# Fitting a nanobody to a helical face of acyl carrier protein

A surface that mixes oily and polar side chains poses a chemical problem: a binder must cover the hydrophobic parts without burying polar groups that have no partner. The site on this acyl carrier protein from Pseudomonadota is such a surface, with leucine, isoleucine and methionine lying among serines, glutamines and charged residues.

Target sequence: MTIDIDELKNLILDAAEKEEPDGGISPDEVLFGEESRLDLDSIDALQISMAIQQRYGIRLSDSKETRRAMASLQSLAAFLSQ

Starting nanobody: QVQLQESGGGLVQAGGSLRLSCAASGTLGDFFVMGWYRQAPGKERELVASIFLDFLIDYADSVKGRFTISRDNAKNTVYLQMNSLKPEDTAVYYCAVLLVSLANPHDRTYYWGQGTQVTVSS

The two are predicted to dock like this:
């Protein structure tokens, strides 16, 4: 399955109820934590994980896999394509 | 139905430490946030810290650097290590579990513990 990174971006923004920042989101940009521009919190992460399961049928429930997958749009798209 | 069992509150001098624990049981599934809220007399209940899985963590600005939340996913238990306590940390602390549904991920359901009193004296 090929994942459309723009679709994934919009799914994340919609699930977190955030607007896209000026200049857009680079595929390798960190999504979470103090270095991220998106100000996503743990509740946003929960809602994003559920939205991913709803849209792609993939459960992000293992902490190690989820930490790796949710680092960026690019890492998440690569994980979901497997 | 979700049940929460809190422990660890008490009286401590300013500068001291306490550790709160909360075990969750019931119909949880894989996707839920655990956290701690607090309410002082005459104030609204406020978020102290929350955690998804074991690494997606948020803190209120007033506790950053002093409090640490952690989670044991195998036990569905959340912990709050409170260091460098101040009198303004005095409150009833509530454990919370937040669920969302697959049908509507924006539809939030909170479950609350009974609360545990934390009192910090000067």
């Amino acid at each position: 399955m090929t994942i459309d990174i723009d679709e994934l971006k919009n799914l994340i923004l919609d699930a977190a109820e955030k607007e896209e920042p000026d200049g857009g989101i680079s595929p390798d940009e960190v999504l979470f934590g103090e270095e991220s521009r998106l100000d996503l919190d743990s509740i946003d992460a929960l809602q994003i994980s559920m939205a991913i399961q709803q849209r792609y049928g993939i459960r992000l429930s293992d902490s190690k896999e989820t930490r790796r997958a949710m680092a960026s749009l690019q890492s998440l798209a690569a994980f979901l394509s497997q | 139905q979700v049940q929460l069992q809190e422990s660890g509150g008490g009286l401590v001098q300013a500068g001291g430490s306490l550790r709160l624990s909360c075990a969750a049981s019931g119909t949880l599934g894989d996707f839920f946030v655990m956290g701690w809220y607090r309410q002082a007399p005459g104030k609204e209940r406020e978020l102290v810290a929350s955690i998804f899985l074991d690494f997606l963590i948020d803190y209120a600005d007033s506790v950053k650097g002093r409090f640490t939340i952690s989670r044991d996913n195998a036990k569905n238990t959340v912990y709050l290590q409170m260091n460098s306590l101040k009198p303004e940390d005095t409150a009833v602390y509530y454990c919370a579990v937040l669920l969302v549904s697959l049908a509507n991920p924006h539809d939030r359901t909170y479950y609350w513990g009974q609360g545990t009193q934390v009192t910090v004296s000067s």

Residues are numbered sequentially along each chain, without an antibody numbering scheme. All structures and effects on binding here were computed, not measured.

In the starting design, all three binding loops met the target. CDR1 lay near the target's Arg59 and Ser61, CDR2 stretched from its Ser42 to its Arg67, and CDR3 covered its Leu46 and Met50. Each round made swaps in the best design so far and was compared with it.

## Round 1

Tyrosine in place of the binder's Ile51 and phenylalanine in place of Ala103 lowered computed binding, and neither was kept. Position 51 only grazed the target's Ser42 before and after, while Phe103 found no lasting contact. The binder's Asn73 lost its hydrogen bond to the target's Ser63, so any harm may have been indirect.

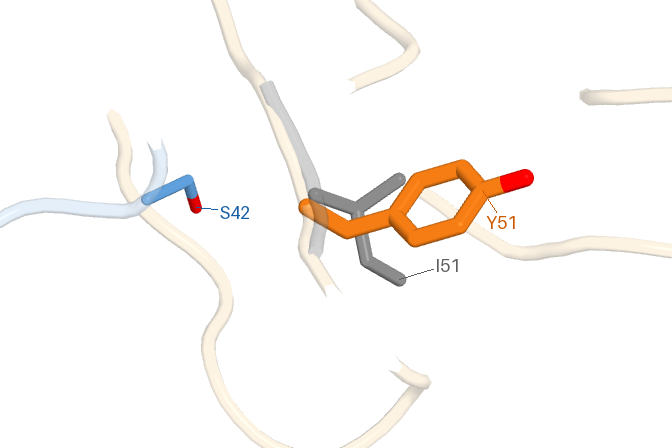
Tyrosine in place of Ile51 near the target's Ser42, with the old side chain gray, the new one orange and target residues blue. Dashes in these pictures mark polar contacts in a single prediction; the discussion ignores those that don't recur across predictions.

## Round 2

With phenylalanine in place of Leu56 and threonine in place of Ile57, both in CDR2, the design ranked higher and became the best so far. Leucine had touched the target's Phe32 and Ala45; the larger ring kept both and also reached Thr66 and Met70. Position 57 stayed clear of the target, making the wider hydrophobic contact the likelier cause, though the swaps were not separated.

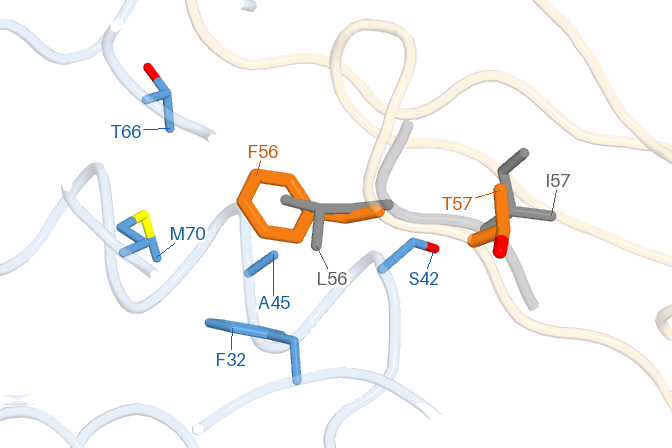
Phenylalanine in place of Leu56 and threonine in place of Ile57, with the target's Phe32, Ser42, Ala45, Thr66 and Met70.

## Round 3

Computed binding fell sharply with arginine in place of Phe56 and threonine in place of Arg108, and both were discarded. No reliable arrangement of the complex emerged, so the new contacts were unknown. A charge would plausibly suit the patch around the target's Phe32 and Met70 poorly, but the CDR3 swap could have contributed.

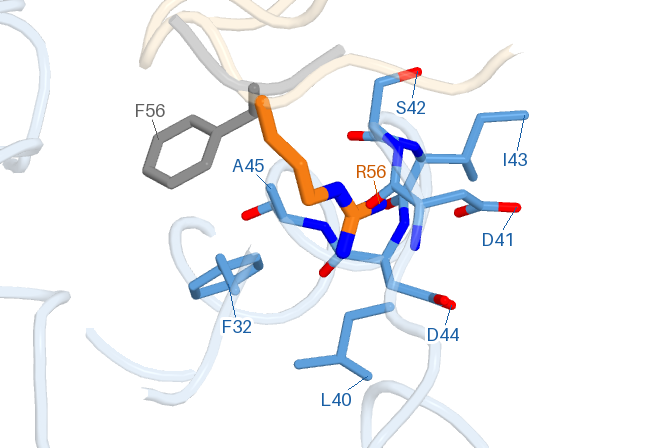
Arginine in place of Phe56, laid onto the earlier design's pose, with the target's Phe32 and Leu40 through Ala45.

## Round 4

Asparagine in place of Phe31 and isoleucine in place of Phe56 were expected to help, and both were carried forward. In CDR1, Phe31 had rested on the target's Leu46, Ser49, Met50 and Gln53. The small amide instead hydrogen-bonded to the target's Ser49 and Leu60 backbone. Ile56 gave up the target's Thr66 and Met70 but held Phe32 and Ala45 and added Ser42. Well-placed hydrogen bonds may have repaid the lost ring contacts, although neither swap was tested alone.

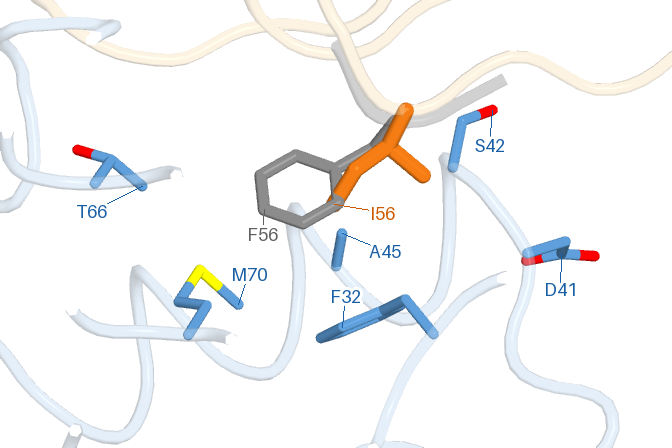
Isoleucine in place of Phe56, with the target's Phe32, Asp41, Ser42, Ala45, Thr66 and Met70.

## Round 5

Valine in place of Leu98, proline in place of Ser101 and serine in place of Ala103 left computed binding about level, and these CDR3 swaps were not adopted. Valine still covered the target's Ile43 and Leu46, and position 101 remained at the fringe. Position 103 bonded to the target's Gln54 through its backbone, which serine could do as well as alanine.

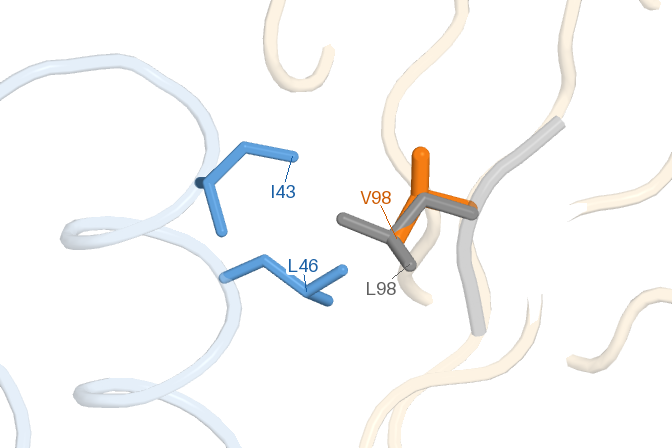
Valine in place of Leu98, with the target's Ile43 and Leu46.

## Round 6

A design with arginine in place of Phe55, tyrosine in place of Asp58 and isoleucine in place of Leu102 ranked far lower and was dropped. Arg55 brought a positive charge up to the target's Arg67, where a neutral ring had lain. Tyr58 lacked aspartate's hydrogen bonds to the target's Ser42, and Ile102 kept the target's Met50 but lost Gln53 and Gln54. Any of these could have hurt.

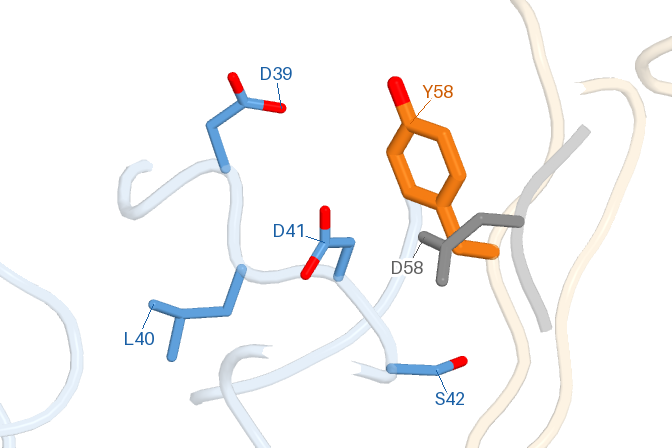
Tyrosine in place of Asp58, with the target's Asp39, Leu40, Asp41 and Ser42.

## Round 7

Methionine in place of Leu99 and serine in place of Ala103 made little difference to predicted binding, so the best design so far stood. Either side chain at 99 merely brushed the target's Leu46, and the backbone bond from 103 to the target's Gln54 persisted.

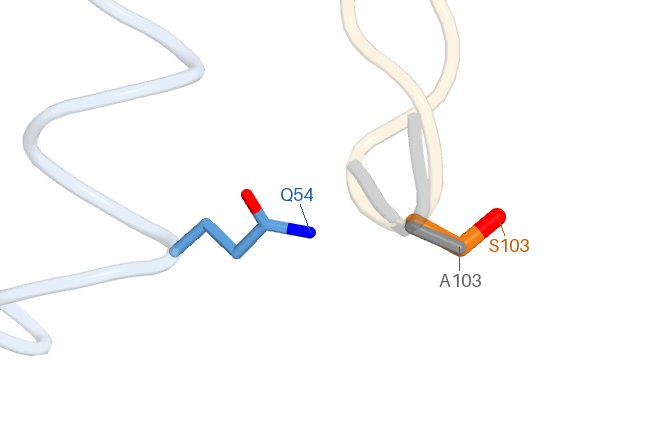
Serine in place of Ala103, with the target's Gln54.

## Round 8

Computed binding went up with tyrosine in place of Asp30, methionine in place of Leu99 and lysine in place of Arg108, and all three were kept. Asp30 had formed a salt bridge with the target's Arg59. Tyrosine traded this for a hydrogen bond to the target's Ser49 backbone and contact across Met50, Gln53, Arg59 and Ser61. Positions 99 and 108 remained marginal, which suggested, without proving, that the ring and its hydroxyl were worth more than the salt bridge.

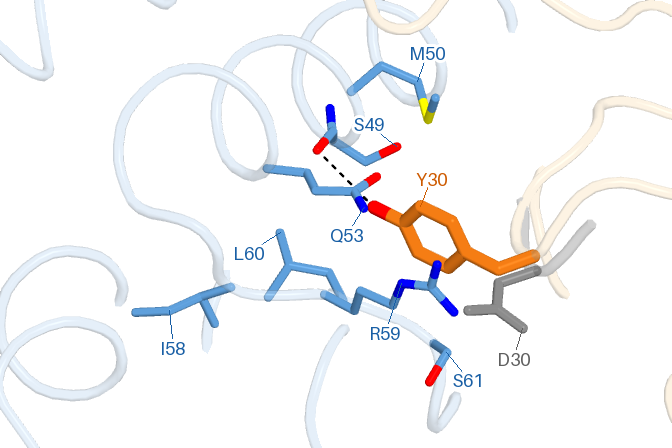
Tyrosine in place of Asp30, with the target's Ser49, Met50, Gln53 and Ile58 through Ser61.

## Round 9

Isoleucine in place of Tyr30, glycine in place of Ile51 and threonine in place of Pro105 gave a weaker predicted binder, which was set aside. Ile30 touched only the target's Leu60 and Ser61 and had no hydroxyl to offer. Thr105 retained the backbone bond to the target's Gln47 but no longer lay against that residue. Gly51 stayed peripheral, though it may have loosened CDR2.

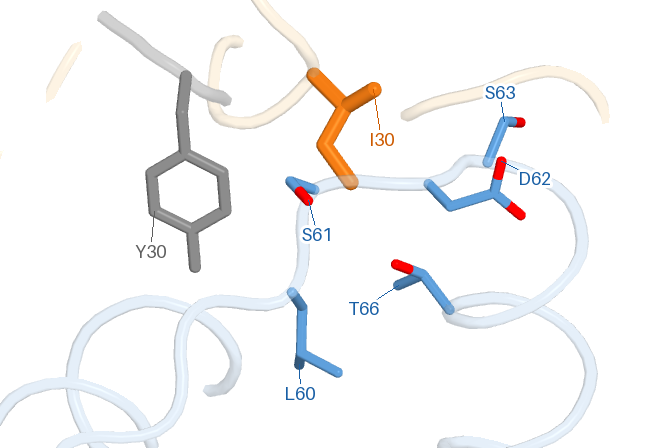
Isoleucine in place of Tyr30, with the old binder laid onto the new pose, beside the target's Leu60 through Ser63 and Thr66.

## Round 10

Threonine in place of Tyr30 and leucine in place of Phe55 were expected to hurt and went no further. Threonine touched only the target's Arg59, apparently too short to span tyrosine's site. Leu55 still met the target's Thr66 and Arg67 and added Ser63, but the binder's neighboring Asp54 lost its salt bridge to Arg67.

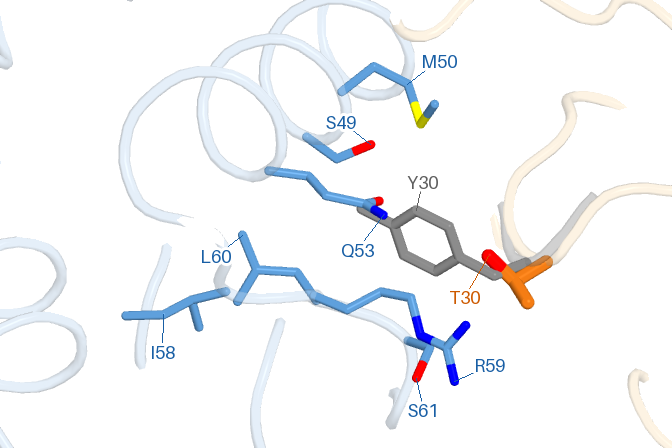
Threonine in place of Tyr30, with the target's Ser49, Met50, Gln53 and Ile58 through Ser61.

## Round 11

Tryptophan in place of Tyr30, isoleucine in place of Ser50 and asparagine in place of Phe52 ranked lower, and none was retained. Tryptophan covered the site broadly, hydrogen-bonding to the target's Gln53 instead of its Ser49 backbone. Ile50 replaced a hydrogen bond to the target's Ser42 with nonpolar contact. Asn52 bonded to the Ser42 backbone but left the target's Leu46 and Ser49. The CDR2 losses could explain the result, so tryptophan's own merit stayed uncertain.

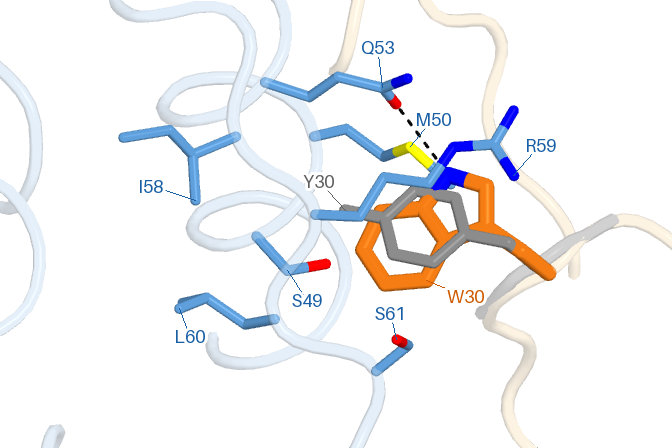
Tryptophan in place of Tyr30, with the target's Ser49, Met50, Gln53 and Ile58 through Ser61.

## Round 12

Computed binding went down with aspartate in place of Asn31, asparagine in place of Asp58 and proline in place of Ala103, and the swaps were rejected. Asp31 lost the bonds to the target's Ser49 and Leu60, perhaps because a carboxylate cannot donate hydrogen bonds as an amide can. The binder's Tyr30 also lost much of its contact. Asn58 removed a like-charge pairing with the target's Asp41 but kept only the bond to the Ser42 backbone. Pro103 still bonded to the target's Gln54.

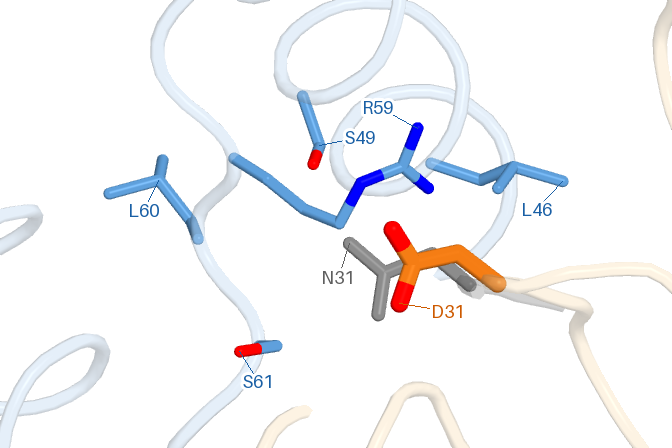
Aspartate in place of Asn31, with the target's Leu46, Ser49, Arg59, Leu60 and Ser61.

## Round 13

Leucine in place of Ile56 and proline in place of Asp58 were expected to weaken binding and were not kept. Leu56 lost contact with the target's Phe32 and Ala45, and Pro58 made no bonds to its Ser42. Because leucine had reached that patch in the starting design, proline may have displaced this stretch of the binder.

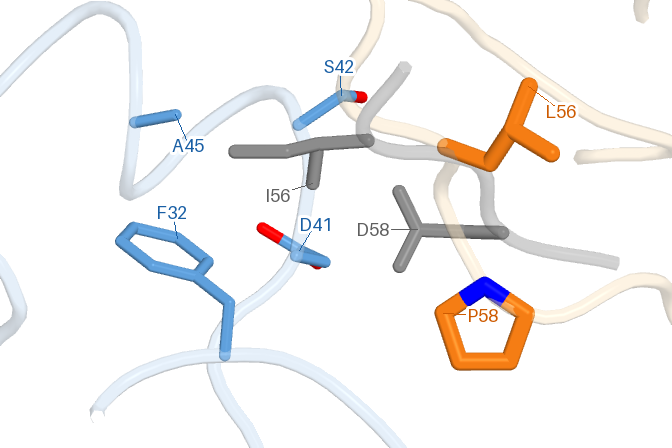
Leucine in place of Ile56 and proline in place of Asp58, with the target's Phe32, Asp41, Ser42 and Ala45.

## Round 14

With glycine in place of Ser50 and valine in place of Ile51, the design ranked about the same and was not taken forward. Glycine gave up the hydrogen bond to the target's Ser42, while position 51 again hardly touched it. That bond appeared dispensable, at least with the binder's Asp58 still bonded to the same serine.

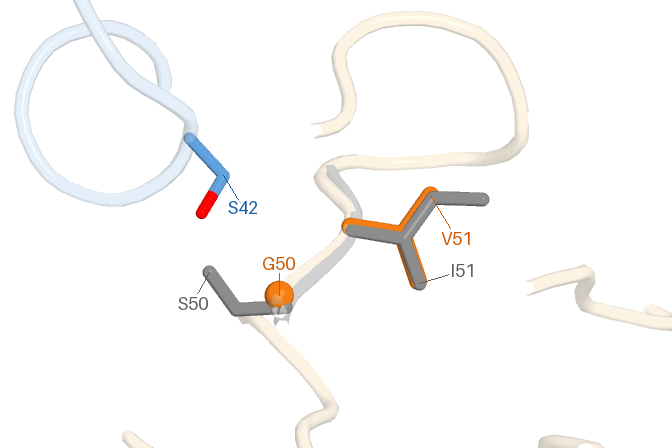
Glycine in place of Ser50 and valine in place of Ile51, with the target's Ser42.

## Round 15

Arginine in place of Tyr30 and glycine in place of Phe52 sent computed binding steeply down, and both were abandoned. Arg30 touched only the target's Arg59, setting two positive charges together. Gly52 removed the ring that had covered the target's Ser42, Ala45, Leu46 and Ser49. Repulsion and a gap at the center of the interface probably both contributed.

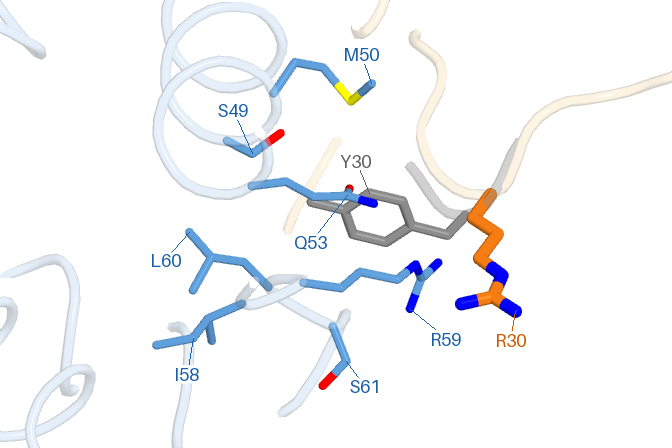
Arginine in place of Tyr30, with the target's Ser49, Met50, Gln53 and Ile58 through Ser61.

## Round 16

Tyrosine in place of Ile56 and glutamine in place of Asp58 left the ranking essentially unchanged, and the best design so far remained. Like phenylalanine earlier, Tyr56 reached the target's Phe32, Ala45, Thr66 and Met70, and it also bonded to the Thr66 backbone. Gln58 lost the bonds to the target's Ser42, and the binder's Asp54 lost its salt bridge. Gains and losses may have cancelled.

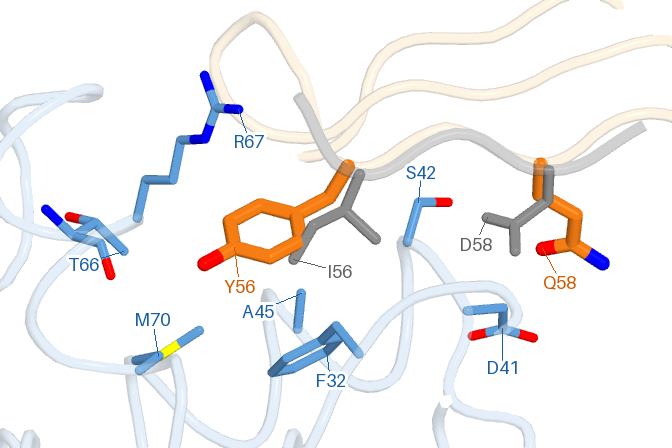
Tyrosine in place of Ile56 and glutamine in place of Asp58, with target residues including Phe32, Ser42, Thr66 and Met70.

## Round 17

Serine in place of Tyr30 and tyrosine in place of Lys108 were expected to make a weaker binder and were not adopted. Ser30 scarcely reached the target's Arg59 and Ser61. Tyr108 gained contact with the target's Ile43 and a hydrogen bond to Gln47, but this apparently did not offset the missing CDR1 ring and the binder's Asp58 letting go of the target's Ser42.

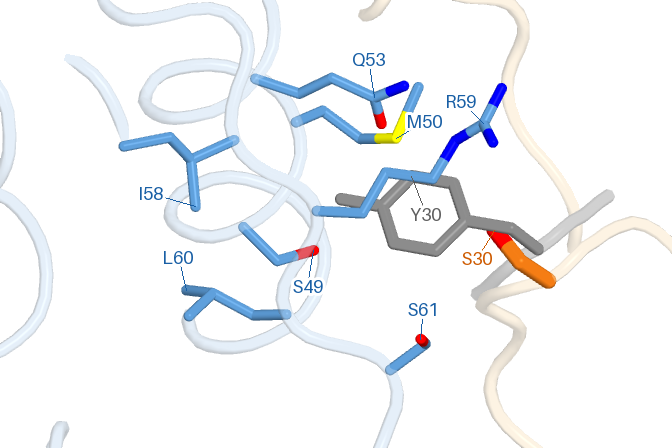
Serine in place of Tyr30, with the target's Ser49, Met50, Gln53 and Ile58 through Ser61.

## What this target wants

The best design overall came from round 8. It ranked far above the start, with a confidently predicted interface, and carried the new residues Tyr30, Asn31, Ile56, Thr57, Met99 and Lys108.

Final nanobody: QVQLQESGGGLVQAGGSLRLSCAASGTLGYNFVMGWYRQAPGKERELVASIFLDFITDYADSVKGRFTISRDNAKNTVYLQMNSLKPEDTAVYYCAVLMVSLANPHDKTYYWGQGTQVTVSS

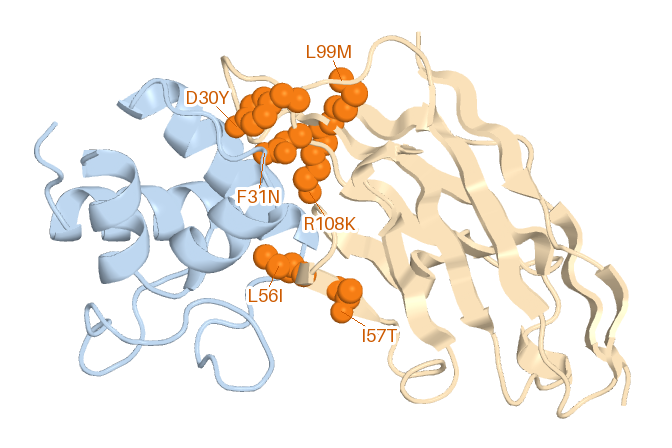
The final complex, with the target pale blue, the binder pale orange and side chains that differ from the start as orange spheres.

The predictions favor hydrophobic cover over the target's Ile43, Ala45, Leu46 and Met50, supplied by the binder's Phe52, Leu98, Val100, Leu102 and Pro105. In CDR1 they favor tyrosine at 30, combining reach with a hydrogen bond, beside a neutral amide at 31. In CDR2 they favor isoleucine or an aromatic ring at 56 against the target's Phe32, and Asp54 and Phe55 against its Arg67. Aspartate at 58 bonded to the target's Ser42 despite the nearby Asp41, and only a design that also carried Tyr56 replaced it without a predicted loss. Binder positions 99, 101 and 103 appeared more tolerant.

Because swaps always came in groups, these preferences remain inferences. The predictions argue against shrinking the rings at 30 and 52, putting proline at 58, placing a charge at 56, or setting arginine at 30 or 55, where it faces the target's own arginines.